Researcher: The target is an archaeal GYD domain-containing protein: MKCETQTQNVGIYGIYGTHTTEACPLFNEENRKLLLEVASTFENDASKKGIKVISMYHSGLEHTFEWIVEAPGAHAIQDLMVQTKVAKFNSTKIVPLRTTQDVVEYCQSIE

The starting design is a 71-residue minibinder: GREYKFSDDLYITAYSDTIALIVDKNDEVLIIANAKQPVSGTVEGYKYKVYQDDDGRYVLEIDGKKIYLNQ

This is the structural model for those sequences.
Amino acid sequence: MKCETQTQNVGIYGIYGTHTTEACPLFNEENRKLLLEVASTFENDASKKGIKVISMYHSGLEHTFEWIVEAPGAHAIQDLMVQTKVAKFNSTKIVPLRTTQDVVEYCQSIE
Amino acid sequence: GREYKFSDDLYITAYSDTIALIVDKNDEVLIIANAKQPVSGTVEGYKYKVYQDDDGRYVLEIDGKKIYLNQ
Repeated sequence: MKCETQTQNVGIYGIYGTHTTEACPLFNEENRKLLLEVASTFENDASKKGIKVISMYHSGLEHTFEWIVEAPGAHAIQDLMVQTKVAKFNSTKIVPLRTTQDVVEYCQSIE
Repeated sequence: GREYKFSDDLYITAYSDTIALIVDKNDEVLIIANAKQPVSGTVEGYKYKVYQDDDGRYVLEIDGKKIYLNQ
């Protein structure tokens, strides 16, 4: 059986990070260099872990980011965040997500 | 890193001197908490904070219990 059982829970995840003003790449040279390296290599590094990047957004006003990915699980995401060093200047929450359409379909099945 | 069973539903890993992982009972990582980037929140109904204290120690505090990451 060519089962991709280790990836049968491939799903959509939200990756929500935050950092202090002092750590923000806009004001911190070391972390700015890390962010620029991340920007150039992240999609490739993610792909090697079975992670497909859907979108990446950052809020300078809140010093937060929101990255939406498809991933085989939260461990792959944790490995990516540490390997790319994003975890060195952010605290991060990993949240499994469903599309609104998925939720609608579930609700319809209750009826 | 050192692993702590916080409850039947939650495990904590002192992953490095500054990073704790908050992990559910199914070994899924919920939080990558960096004590140099303070944050507070709720995970599985427990209140948590990660921070550096006045003595320079890196701390994950969950439901009032302190775990020192650099020890």

Where do they meet?

Modeller: The binder's fourth strand pairs with a target strand through backbone hydrogen bonds to T92 and I94. Binder side chains reach the target's helical residues H75, Q78, M81, V82 and A87, and a binder loop lies by target H19 and T20. All structures and binding effects here are computed from modelled interfaces, not measured.

Researcher: The first round mutates the binder with L21->Q + N34->V. L21, on the third strand, touches target Q78; N34, on the fourth, hydrogen-bonds to the target backbone at A87 and K88.

Modeller: Predicted binding is far weaker, with no reliable placement of the binder. Valine cannot make asparagine's side-chain hydrogen bonds, though either mutation could be responsible.

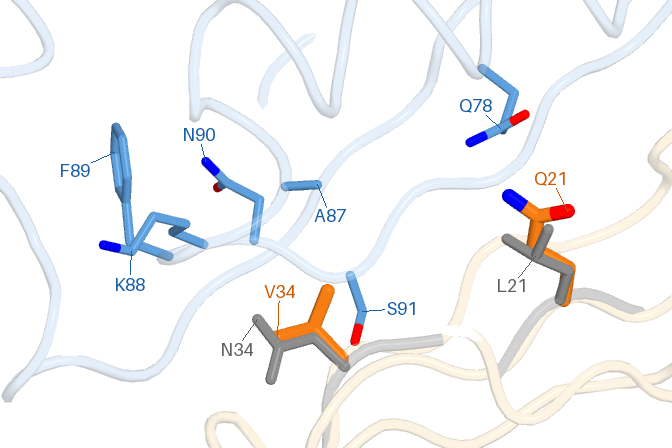
L21->Q + N34->V overlaid on the earlier pose near target Q78, A87 and K88, with old side chains gray, new ones orange and target residues blue. The close-ups each come from a single predicted structure, whose polar contacts are dashed; the description keeps to bonds found in a majority of the models.

Researcher: What about I31->V + Q37->W? I31 rests against target K93. Q37, in the loop, touches target H19, F89 and N90 and hydrogen-bonds to T20.

Modeller: The pair weakens predicted binding and leaves the pose uncertain. Tryptophan may be too bulky, or valine may cover less of target K93.

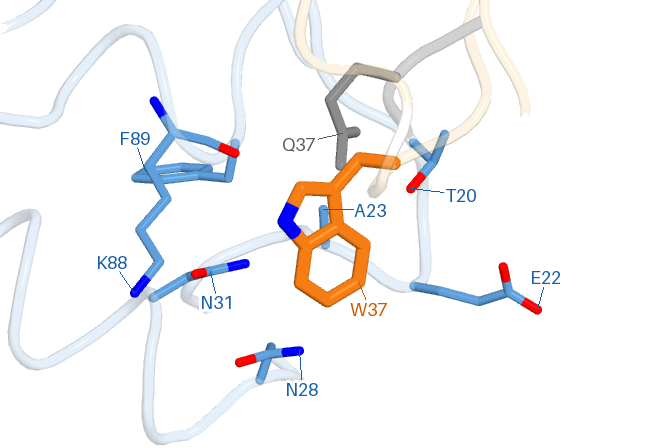
Q37->W near target T20, K88 and F89.

Researcher: And Q37->A alone, removing that same amide?

Modeller: Predicted binding is about the same. Alanine touches target N90 and S91 and keeps the backbone bond to S91, so glutamine's side chain seems dispensable. The starting design stays.

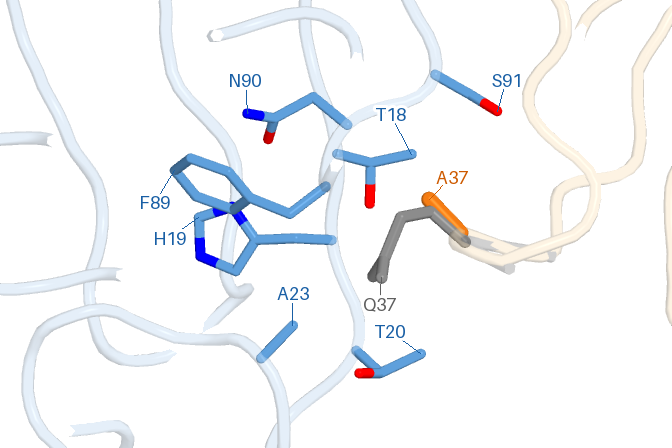
Q37->A near target T20, N90 and S91.

Researcher: Next is L21->F, at the leucine touching target Q78.

Modeller: Predicted binding is stronger, making this the best design so far. Phenylalanine reaches target V82 as well as Q78, probably covering more of the helix. Nearby contacts shift too: binder V23 meets target H75, while binder D27 and E28 lose hydrogen bonds.

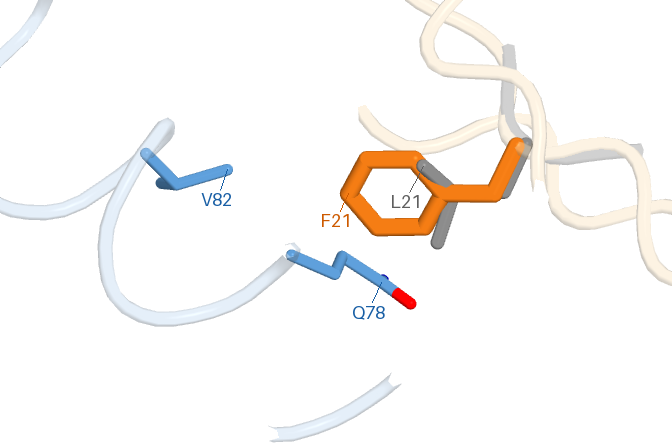
L21->F beside target Q78 and V82.

Researcher: With F21 kept, what does I32->V + V39->I do? I32 contacts target Q78, M81, T92 and I94; V39, on the fifth strand, contacts target T18 and S91.

Modeller: It leaves predicted binding essentially unchanged and is not kept. V32 retains target Q78 and the backbone bond to T92, while I39 touches what valine did. Some lost packing appears tolerable, unless the mutations offset each other.

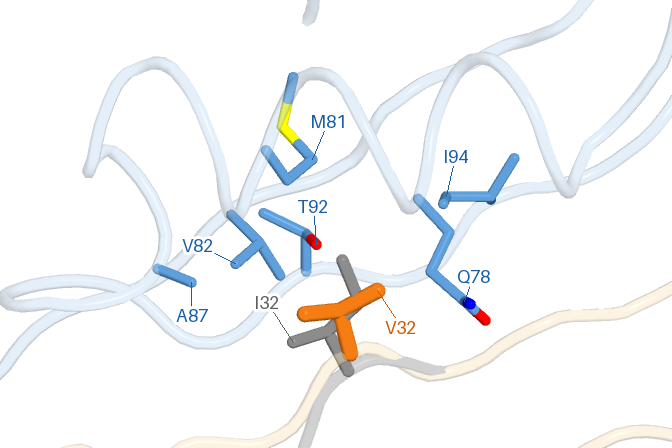
I32->V among target Q78, M81, T92 and I94.

Researcher: Then V23->L + Q37->N, changing the third strand's contact with target H75 and the loop's with target T20?

Modeller: Binding is predicted to be much weaker, and no dependable pose emerges. Leucine might crowd the helix or the shorter amide fit poorly; the effects cannot be separated.

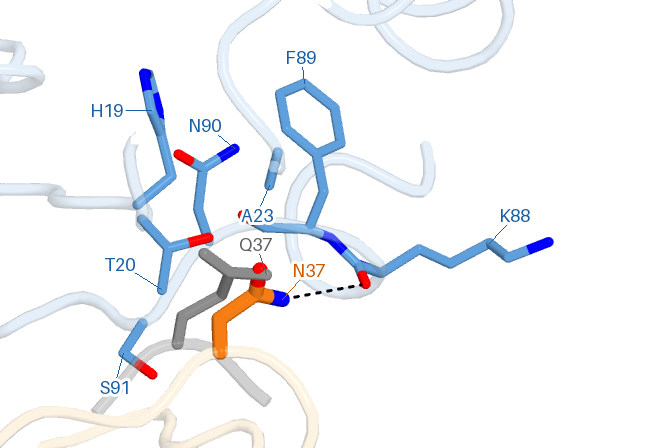
Q37->N near target H19, T20 and N90.

Researcher: How about E28->D + V29->E, on the fourth strand? E28 only grazes target I94, V95 and P96, and V29 now touches target K93.

Modeller: This strengthens predicted binding, and both mutations join the best design so far. D28 hydrogen-bonds to target Y13 and the backbone of A74, while E29 lies against target V95. The shorter acid plausibly positions its carboxylate better, but neither mutation is tested alone.

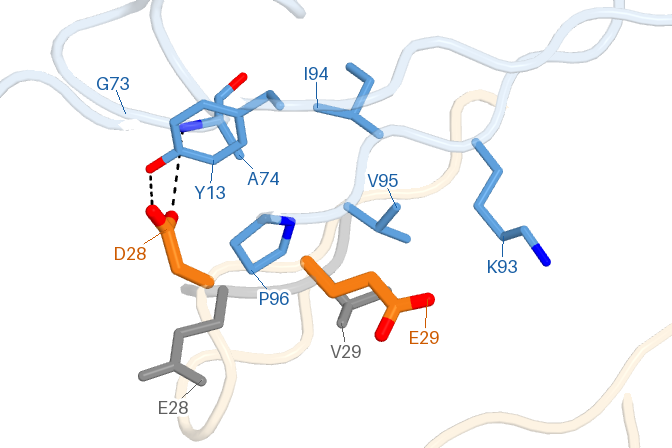
E28->D + V29->E near target Y13, A74 and V95.

Researcher: F21->Y adds a hydroxyl to the ring lying against target Q78 and V82. What happens?

Modeller: Predicted binding weakens. Tyrosine keeps both contacts, but binder I19 loses target A87 and binder I32 loses target I94. Accommodating the hydroxyl may disturb neighbouring packing.

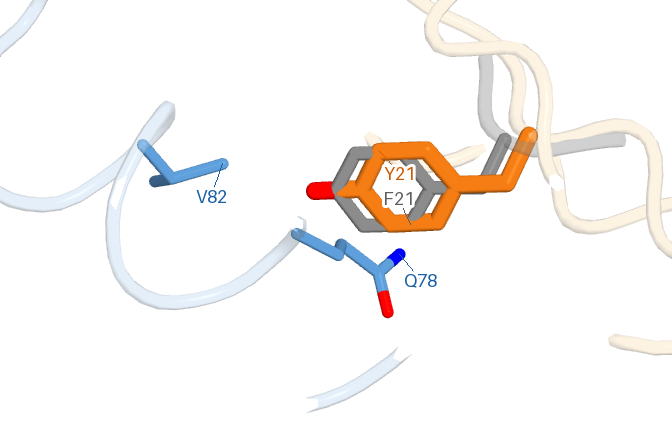
F21->Y beside target Q78 and V82.

Researcher: And Y15->D + F21->H? Y15, in a loop, shares target V82 with F21.

Modeller: Predicted binding is far weaker, without a trustworthy pose. Exposed valine probably favors large aromatic partners over an acid and a smaller polar ring.

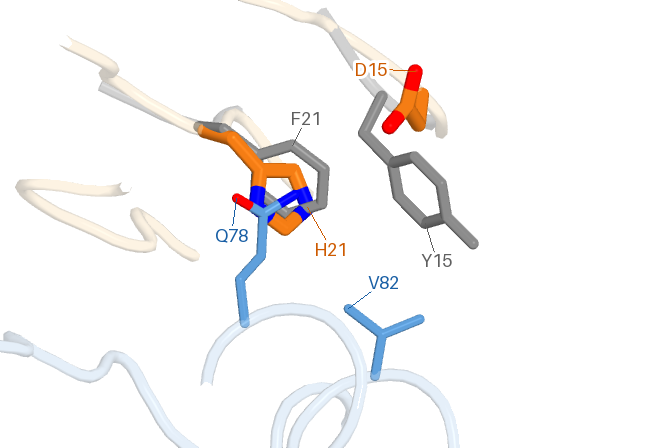
Y15->D + F21->H overlaid on the earlier pose beside target Q78 and V82.

Researcher: Next comes L30->Y + Q37->D. L30, on the pairing strand, touches target A74, Q78 and I94; Q37 still bonds to target T20.

Modeller: The result is much weaker predicted binding. Y30 adds target H75 and D37 bonds to the target backbone at T20 and S91, but binder D28 loses its bond to target A74, and binder I32 its packing against target T92. Tyrosine's bulk may strain the pairing, or burying aspartate may be costly.

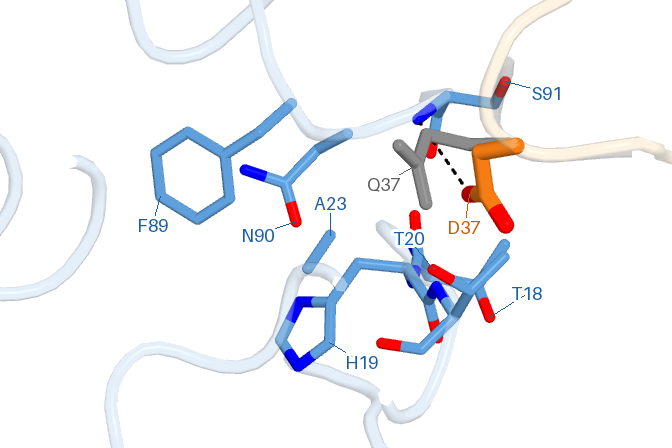
Q37->D near target T18, H19, T20 and S91.

Researcher: What of D27->Y + Q37->H? Loop residue D27 merely brushes target P96, while Q37 lies against target H19, F89 and N90.

Modeller: Predicted binding falls sharply. Y27 remains peripheral, and histidine keeps most of glutamine's contacts, so the contacts do not explain the drop.

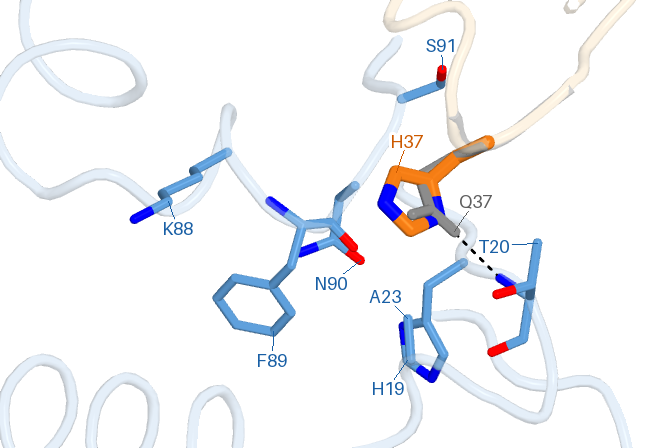
Q37->H near target H19, T20 and F89.

Researcher: And I19->F, where the third strand touches target A87?

Modeller: That alone makes predicted binding far weaker. F19 still reaches target A87, but binder Y15 loses target V82 and binder D28 loses target Y13, despite new contacts at target H75. The larger ring seems to shift the interface.

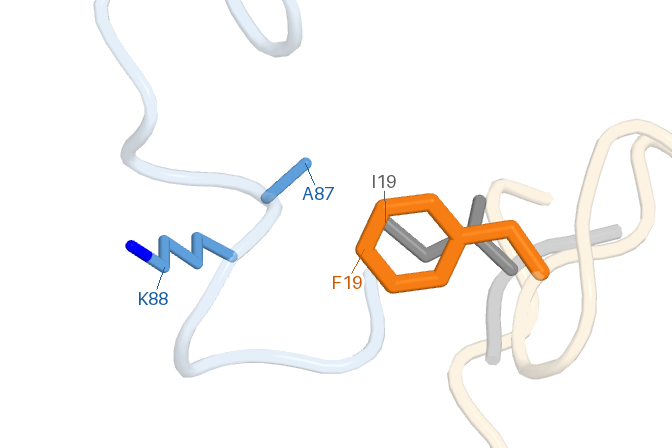
I19->F beside target A87 and K88.

Researcher: How does I32->Q + Q37->N fare? I32 sits against target M81 and I94, and Q37 bonds to target T20.

Modeller: Predicted binding is much weaker and the pose unresolved. A polar amide probably suits that hydrophobic patch poorly, though Q37->N also appears in an earlier weakened pair.

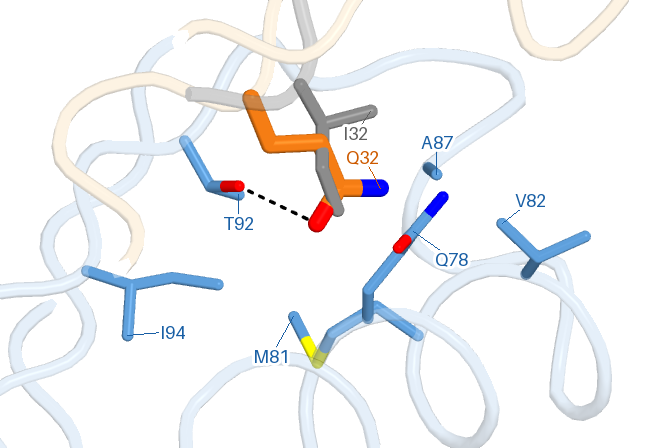
I32->Q among target Q78, M81 and I94.

Researcher: Then N34->D + P38->A? N34 bonds to the target backbone at A87 and K88; loop residue P38 hardly reaches target T20.

Modeller: A large loss of binding is predicted, with no convincing placement. Aspartate cannot donate hydrogen bonds to backbone carbonyls, a shortcoming shared with valine earlier. Removing proline might also loosen the loop.

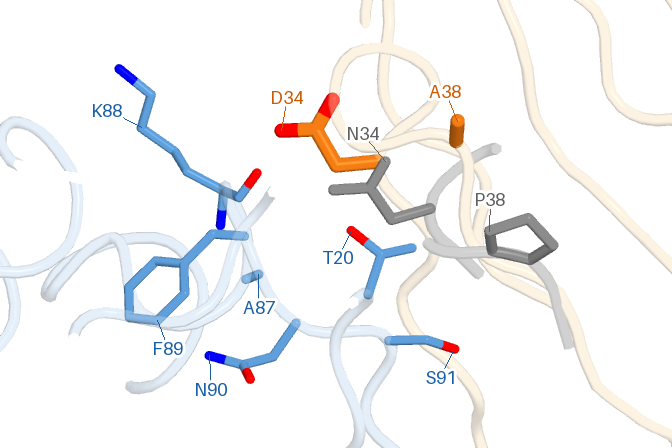
N34->D + P38->A near target T20, A87 and K88.

Researcher: What about D28->E + I31->K? D28 bonds to target Y13 and A74, and I31 touches target K93.

Modeller: Predicted binding is far weaker, and the new contacts cannot be trusted. The longer acid may miss aspartate's partners, and lysine may repel target K93.

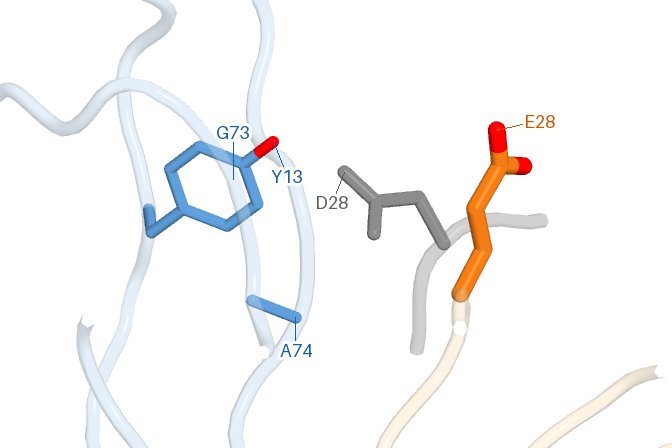
D28->E overlaid on the earlier pose near target Y13, G73 and A74.

Researcher: And F21->R, replacing the ring against target Q78 and V82?

Modeller: It greatly weakens predicted binding, leaving no reliable pose. A flexible, charged side chain is probably a poor substitute for a flat, nonpolar face here.

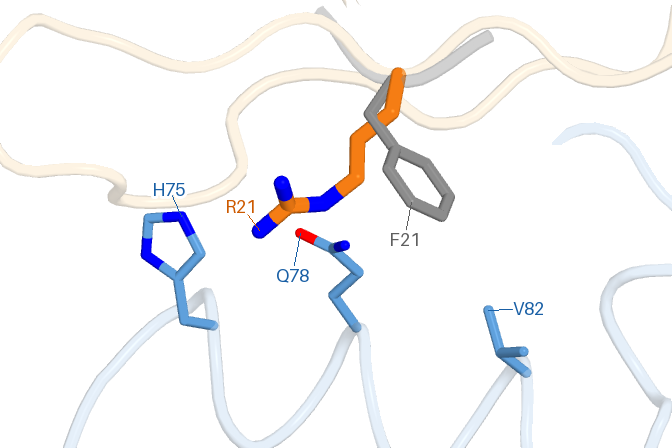
F21->R overlaid on the earlier pose near target H75, Q78 and V82.

Researcher: Next is L30->N + V39->I. L30 contacts target A74, Q78 and I94, and V39 now touches only target S91.

Modeller: Predicted binding is stronger, and both are kept. N30 hydrogen-bonds to target Q78 while retaining A74 and the pairing with I94. I39 stays against target S91, and binder S40 gains a backbone bond to target K93. Either new bond could help; the earlier neutral round containing V39->I hints at N30 without isolating it.

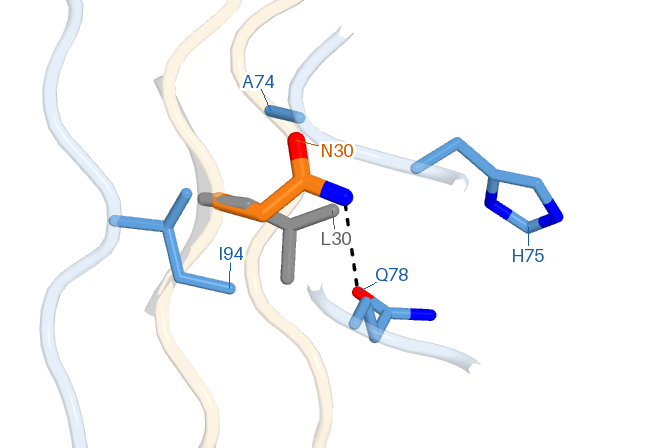
L30->N near target A74, Q78 and I94.

Researcher: Which design is best overall?

Modeller: The one carrying L21->F + E28->D + V29->E + L30->N + V39->I: GREYKFSDDLYITAYSDTIAFIVDKNDDENIIANAKQPISGTVEGYKYKVYQDDDGRYVLEIDGKKIYLNQ

Its predicted binding is far stronger than the starting design's, and its interface is modelled with confidence.

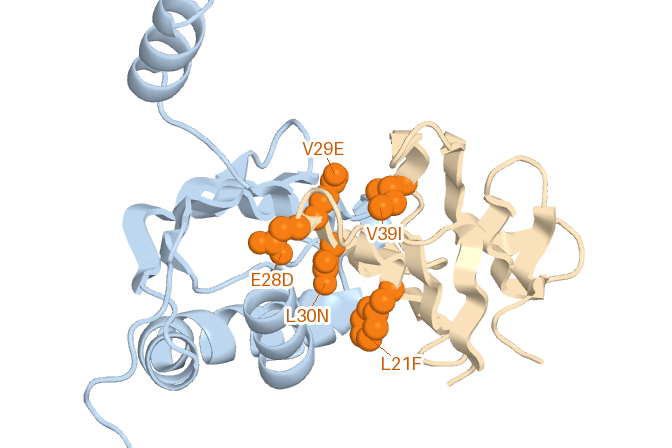
The final complex, with the target pale blue, the binder pale orange and mutated side chains as orange spheres.

Researcher: So what does this target want from a binder?

Modeller: The predictions favor a strand whose positions 30 and 32 pair with target I94 and T92, flanked by nonpolar packing. The clearest preferences are phenylalanine at 21, against target Q78 and V82, and isoleucine over phenylalanine at 19, against target A87. Paired mutations suggest keeping binder Y15 and aliphatic residues at 31, 32 and 39. They also favor short polar side chains: D28 for target Y13 and A74, N30 for target Q78, and N34 for the target backbone at A87 and K88.

Binder position 37 accepts glutamine or alanine, while its other replacements appear only in pairs with weaker predicted binding. The predictions argue against a hydroxyl or positive charge at 21, extra bulk at 19 and, less certainly, lysine at 31, a polar residue at 32 or losing the hydrogen-bond donor at 34.